Mutating a nanobody against a Gulosibacter response regulator

The target was a response regulator from Gulosibacter, or possibly one domain of it. Its site comprised a largely hydrophobic helical surface and the neighbouring loops. All structures and effects on binding were computed rather than measured.

Target sequence: MAPTSVVIVEPHLLVREGFSLILGAHPDFSVVGTADSVDAMVPLVNAEHPELLCVAAKFDDGTTVVDALERLLHVEGARPRVLLLTGKRDDEVVEVATRRGVVGVISKFSTPEDIVLAVRAAVRPDAAPAAR

Starting nanobody sequence: ELQLVESGGGLVQAGGSLTVSCAASGRPLFDLPSGWSRQAPGKERELVAVILPPGFDIYADTVKGRFTISRDNAKNTLYLQMNSLKPEDTAMYYCAADDDEEGRKLYWGQGTQVTVSG

Computed backbone of the complex, before any changes:
Amino acid sequence: MAPTSVVIVEPHLLVREGFSLILGAHPDFSVVGTADSVDAMVPLVNAEHPELLCVAAKFDDGTTVVDALERLLHVEGARPRVLLLTGKRDDEVVEVATRRGVVGVISKFSTPEDIVLAVRAAVRPDAAPAAR
Amino acid sequence: ELQLVESGGGLVQAGGSLTVSCAASGRPLFDLPSGWSRQAPGKERELVAVILPPGFDIYADTVKGRFTISRDNAKNTLYLQMNSLKPEDTAMYYCAADDDEEGRKLYWGQGTQVTVSG
Repeated sequence: MAPTSVVIVEPHLLVREGFSLILGAHPDFSVVGTADSVDAMVPLVNAEHPELLCVAAKFDDGTTVVDALERLLHVEGARPRVLLLTGKRDDEVVEVATRRGVVGVISKFSTPEDIVLAVRAAVRPDAAPAAR
Repeated sequence: ELQLVESGGGLVQAGGSLTVSCAASGRPLFDLPSGWSRQAPGKERELVAVILPPGFDIYADTVKGRFTISRDNAKNTLYLQMNSLKPEDTAMYYCAADDDEEGRKLYWGQGTQVTVSG
């Protein structure tokens, strides 16, 4: 069974590499690249065609996940799903990104187990059958 | 401004143990992602261990079970306890912390050399 291809887009090295280590320990995922900015994200997405992006809320150049979502409208092929990685002061950006169709939101300070669960849910957001 | 100073490196026999320390000043570490990377001569720098808030640890596969990262918040100091050392652990060990006060800056120490003989 082919692993889910993931790209991590996060400006902070320790968080970016920490996520790569967490996901790389699980054979159902393949981290096919990382980027530290929205500008670096775009060519990586076009080269690797990942199924999922884990994207930080804000970047050092003042861009946000909202800018990333806008850029993704113009990528080649199918658009990846986006899981938002939040920090401490991201509430307004989270609200906008949720309306713009991110498939989930997880704090970048969550436990490794919760991060893996969130990534699995983002790739396979199966709903439980409706119960009456 | 956050400043990081490593200490405790040295020469150790294969199979031995060593603890390196990273003293932080300028601001507290307790709510910052912080960790250790290493660089052997002629190789790329690699992450060894990181503590993410609220304080759980992540390790590279090459060191799992042998190395332990910890933090003493009262002393504002990060530690790496290295056991069962191997010659391939020989490297310059760098402390790092992500500080978001000035727009998500990454800070590095100057490094401490660990050399494993035998």

Numbering ran sequentially along each chain, without an antibody scheme. Initially, the binder's framework, CDR2 and CDR3 covered the target helix from Leu13 to Ile22, while CDR2 also met target Phe109 to Pro112. A script chose the mutations, applying each set to the running best.

The first trial put isoleucine in place of Pro54 and phenylalanine in place of Tyr59, both in CDR2, and was predicted to underperform the starting design. The original residues had only grazed target Phe109 and Leu21, respectively. The variant could not be placed reliably, leaving the loss unexplained.

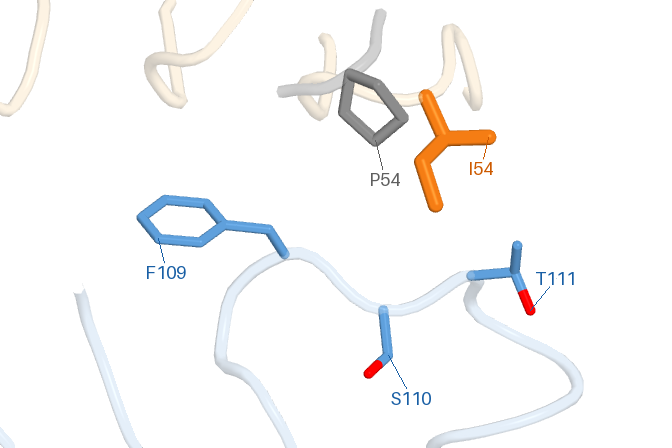
Isoleucine (orange) in place of binder Pro54 (gray), with target Phe109, Ser110 and Thr111 (blue). Only one of the repeated predictions is pictured each time, with dashes for its possible hydrogen bonds; only those that persist from model to model count as bonds in the text.

Checked in silico, the second trial, with tyrosine in place of Pro33 in CDR1 and, in CDR2, glutamate in place of Leu52 and asparagine in place of Phe56, looked like an even exchange. Tyrosine extended proline's contact with target Val15 to Leu14, Lys108 and Phe109, and hydrogen-bonded to the Lys108 backbone. Asparagine, however, lost phenylalanine's packing against target Phe109 and Ser110, while position 52 remained peripheral. Gains and losses may have cancelled, and the starting design stayed.

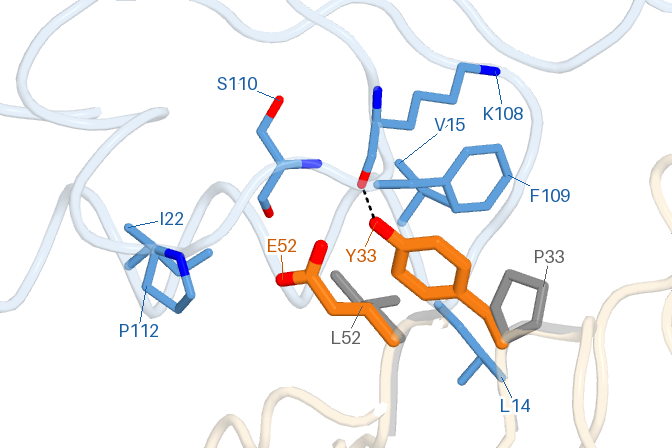
Tyrosine in place of binder Pro33 and glutamate in place of Leu52, with target Leu14, Val15, Lys108 and Phe109.

Once the third trial put glutamate in place of Asp98 in CDR3, the binder was expected to grip far more tightly. Aspartate had rested against target His12 and Leu14; glutamate added packing against Leu13 and hydrogen bonds to the Leu13 and Leu14 backbone. Its extra methylene probably positioned the carboxylate better at the start of the helix, where exposed amide groups favor negative charge. This became the running best.

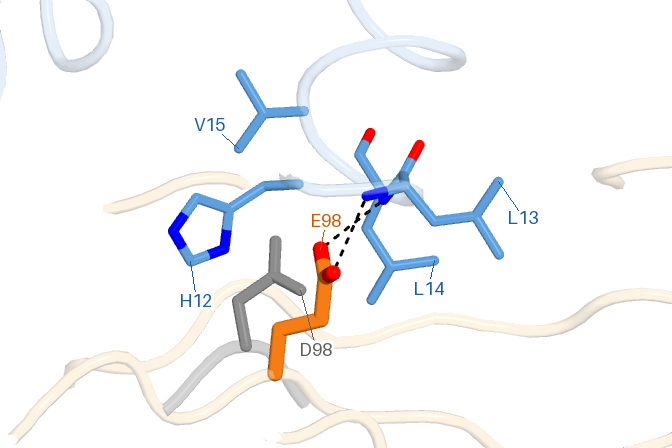
Glutamate in place of binder Asp98, with target His12 to Val15.

With leucine in place of Phe56 in CDR2 and serine in place of Asp100 in CDR3, predicted binding deteriorated in the fourth trial. Leucine retained target Thr111 and Pro112 but lost Ser110, and serine gave up aspartate's contact with target His12. Either loss may have outweighed a new contact between binder Ile58 and target Gly18, and neither mutation was kept.

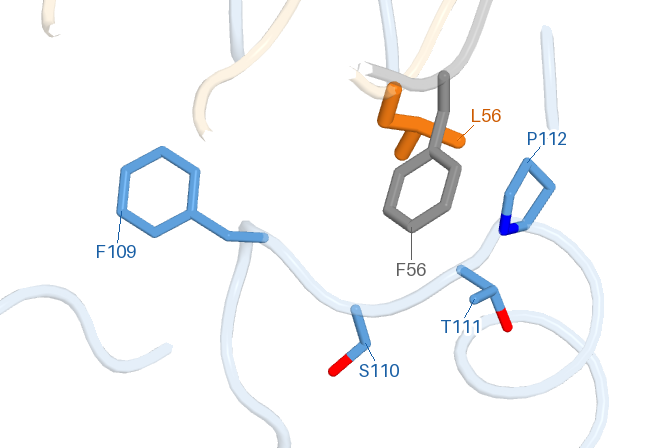
Leucine in place of binder Phe56, with target Phe109 to Pro112.

The fifth trial, phenylalanine in place of Ile58 in CDR2 and valine in place of Glu98, was predicted to underperform the running best by a wide margin. Isoleucine had lain against target Leu21 and Ile22, and valine's side chain could not reproduce glutamate's hydrogen bonds. Without a credible bound structure, the cause remained uncertain, and the pair was discarded.

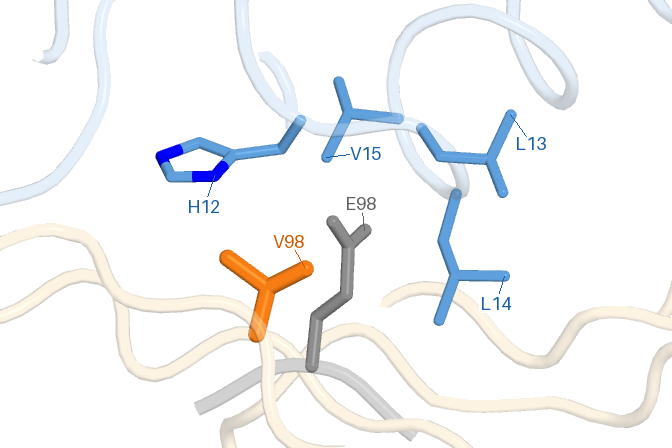
Valine in place of binder Glu98, with target His12 to Val15.

In silico, the sixth trial's methionines in place of Ala97 and Glu98 in CDR3 looked like a large downgrade. Alanine had merely brushed target Leu14, and the variant's placement was unresolved. Methionine offered length without a carboxylate, suggesting that reach alone was insufficient at position 98. The running best stood.

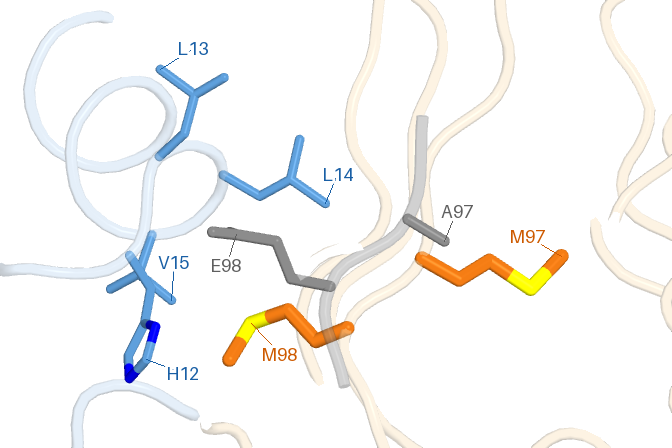
Methionines in place of binder Ala97 and Glu98, with target His12 to Val15.

Once the seventh trial put threonine in place of Pro28 in CDR1 and leucine in place of Glu102 in CDR3, the modelled grip tightened. Neither position touched the target consistently before or after, and binder Pro33 lost its contact with target Val15, so the contacts did not explain the gain. Both mutations were carried forward.

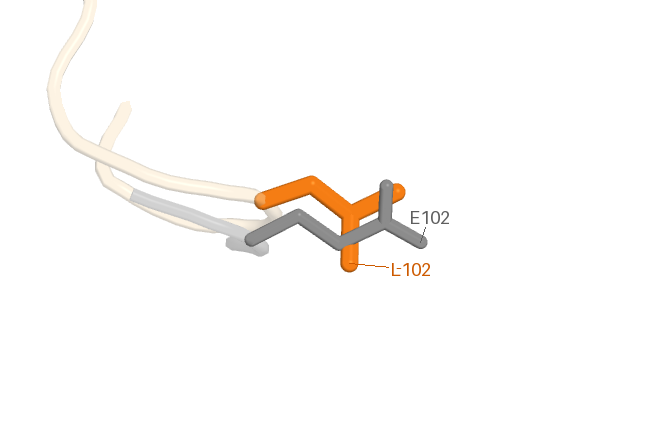
Leucine in place of binder Glu102, with no target residue near enough to be drawn.

With serine in place of Pro53 in CDR2 and threonine in place of Asp100, predicted binding improved in the eighth trial. Serine preserved contact with target Phe109. Threonine still lay against target His12, but now also reached Phe109 and hydrogen-bonded to His12 through its own backbone. These additions may have offset packing lost by binder Phe56, Glu98 and Arg104, although neither mutation was tested alone. Both were retained.

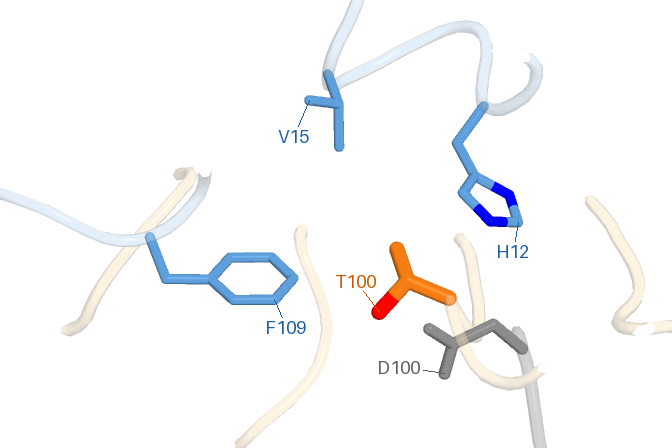
Threonine in place of binder Asp100, with target His12, Val15 and Phe109.

The ninth trial, phenylalanine in place of Ser34 in CDR1 and valine in place of Glu98, was predicted to fall far below the running best. Serine had scarcely met target Leu14, and no dependable complex emerged for the rejected variant. Losing glutamate's bonds to the helix was a plausible cause, though the bulky ring could have contributed.

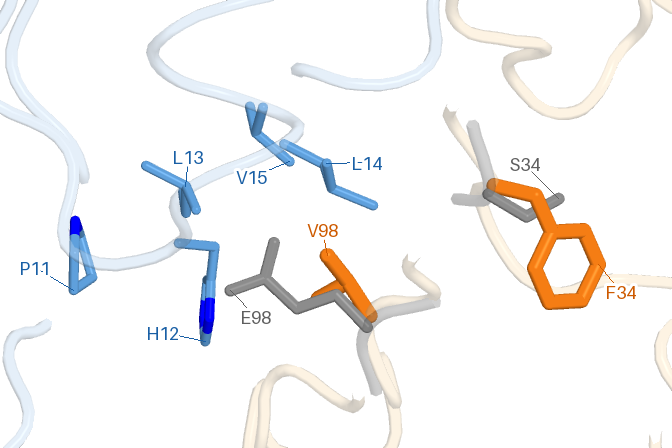
Valine in place of binder Glu98 and phenylalanine in place of Ser34, overlaid on the earlier design's pose, with target Pro11 to Val15.

Checked computationally, tryptophan in place of Glu98 and asparagine in place of Thr100 made the tenth trial look like a severe downgrade. The outgoing residues had together engaged target His12, Leu13, Leu14 and Phe109. The new contacts could not be established, but a large indole seemed a poor substitute for a carboxylate. Both mutations were dropped.

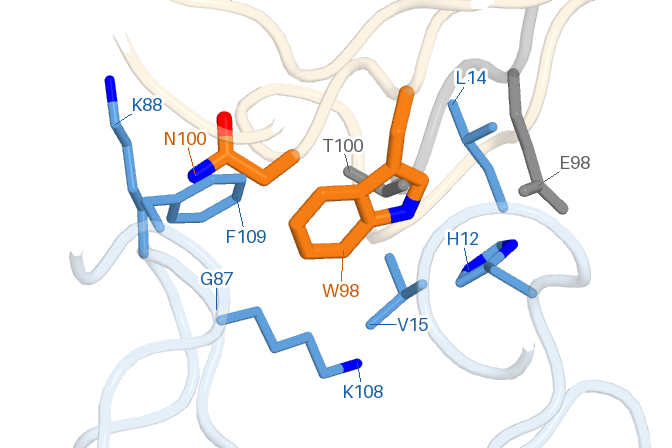
Tryptophan in place of binder Glu98 and asparagine in place of Thr100, with target His12, Leu14, Val15 and Phe109.

Once the eleventh trial put threonine in place of Ser34 and aspartate in place of Glu98, the binder was expected to grip more loosely. Position 34 still only skimmed target Leu14. Aspartate here kept the hydrogen bonds to the target backbone and added one to His12, so those bonds alone could not explain glutamate's advantage. The shorter acid may have formed them less comfortably, or threonine may have carried a cost. Neither was adopted.

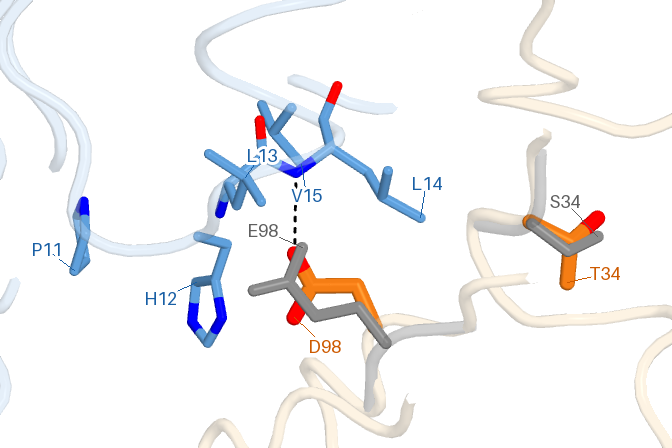
Aspartate in place of binder Glu98 and threonine in place of Ser34, with target Pro11 to Val15.

With serine in place of Phe56 and proline in place of Gly103 in CDR3, computed binding improved in the twelfth trial. Serine exchanged packing against target Thr111 and Pro112 for a hydrogen bond to the Ser110 backbone, while binder Val50, Ala60 and Asp61 gained contacts along the target helix. Proline, like glycine, hardly touched target Asp60 but may have stiffened the loop. Both entered the running best.

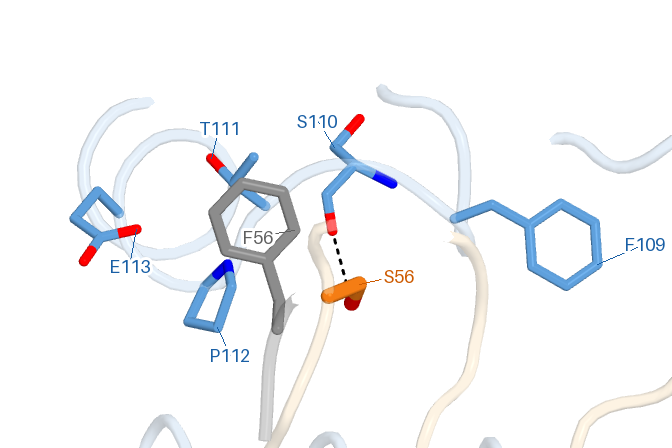
Serine in place of binder Phe56, with target Phe109 to Glu113.

The thirteenth trial, leucine in place of Thr100, was predicted to roughly match the running best. Both residues lay against target His12 and Phe109 and bonded to His12 through their own backbone, which probably explained the tolerance. Threonine stayed.

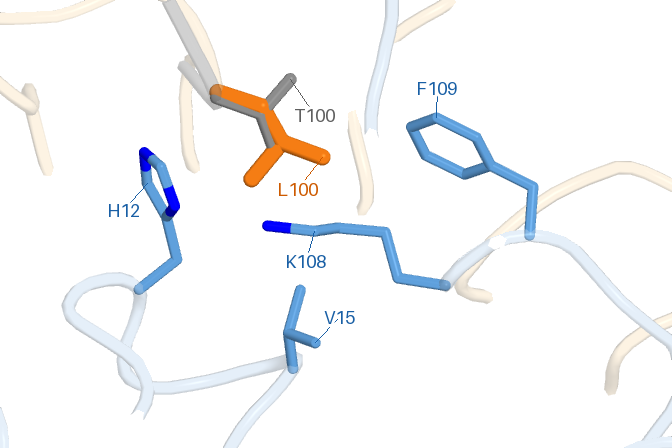
Leucine in place of binder Thr100, with target His12, Val15, Lys108 and Phe109.

In silico, the fourteenth trial, with valine in place of Pro33 and, in CDR3, alanine in place of Arg104 and threonine in place of Leu106, looked like an upgrade. Positions 33 and 106 still met target Leu14 and Leu13, respectively. Alanine surrendered salt bridges to target Asp36 and Asp60 but removed a positive charge near target Arg16, kept a backbone hydrogen bond to Asp60, and rested against Pro11 and His12. Binder Glu98 gained a bond to the target Val15 backbone, and Glu101 took over Thr100's bond to target His12. Reduced repulsion or a resettled loop may have helped, and all three mutations were kept.

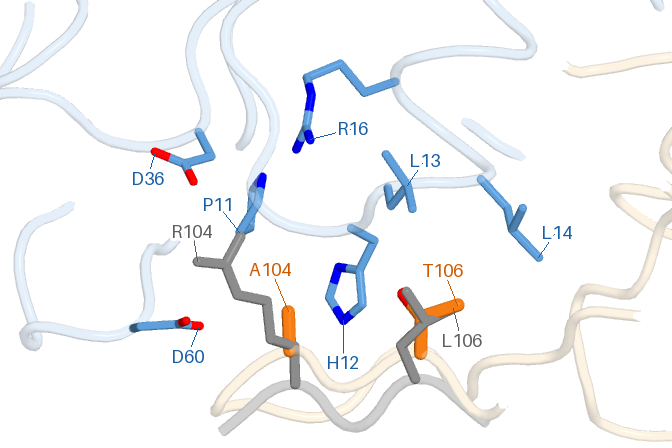
Alanine in place of binder Arg104 and threonine in place of Leu106, with target Pro11, Leu13, Arg16, Asp36 and Asp60.

With glutamine in place of Glu101 and asparagines in place of Pro103 and Thr106, all in CDR3, predicted binding deteriorated in the fifteenth trial. The backbone bond to target His12 shifted from position 101 back to Thr100, and binder Leu102 lost contact with target Pro11. Asn103 added a backbone bond to target Asp60, and Asn106 still met target Leu13. Removing proline may have loosened the loop, and the set was discarded.

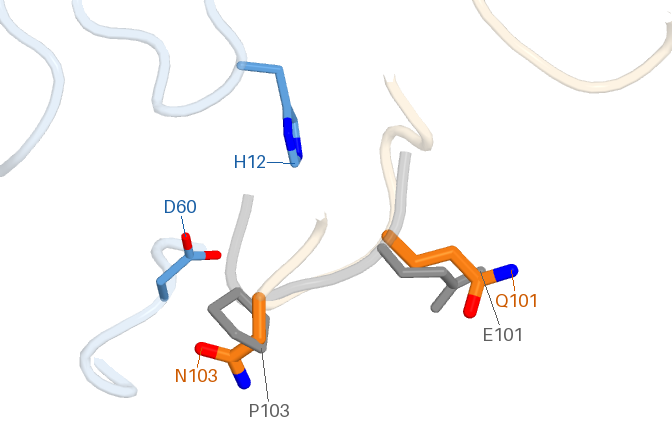
Asparagine in place of binder Pro103 and glutamine in place of Glu101, with target His12 and Asp60.

The best design overall came from the fourteenth trial, with a confidently modelled interface and far better predicted binding than the start. It had acquired Thr28, Val33, Ser53, Ser56, Glu98, Thr100, Leu102, Pro103, Ala104 and Thr106.

Final sequence: ELQLVESGGGLVQAGGSLTVSCAASGRTLFDLVSGWSRQAPGKERELVAVILSPGSDIYADTVKGRFTISRDNAKNTLYLQMNSLKPEDTAMYYCAAEDTELPAKTYWGQGTQVTVSG

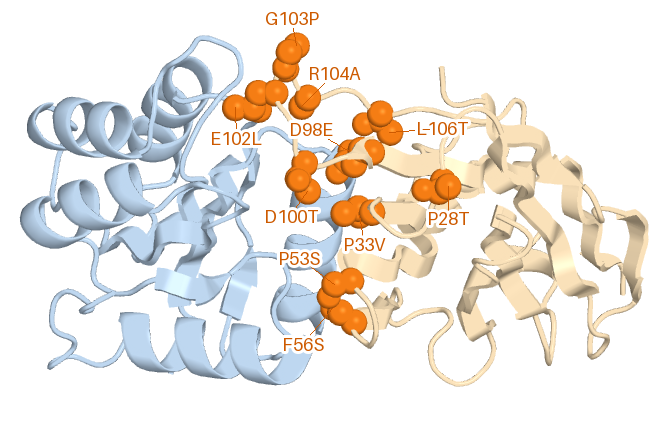
The final complex, with the target pale blue, the binder pale orange and the mutated side chains as orange spheres.

The predictions most clearly favored glutamate at binder position 98, capping the target helix at Leu13 to Val15. Every variant with an uncharged residue there fared far worse, although each carried a second mutation. The favored design also kept hydrophobic Leu47, Ile58 and Trp108 against that helix. On evidence from combined mutations, the predictions favored small hydrogen-bonding side chains at 53 and 56 beside target Phe109 and Ser110, and nonpolar residues at 102 to 104 near target Pro11 and Asp60. Position 100 accepted threonine or leucine. Above all, they argued against removing or shortening the acid at 98.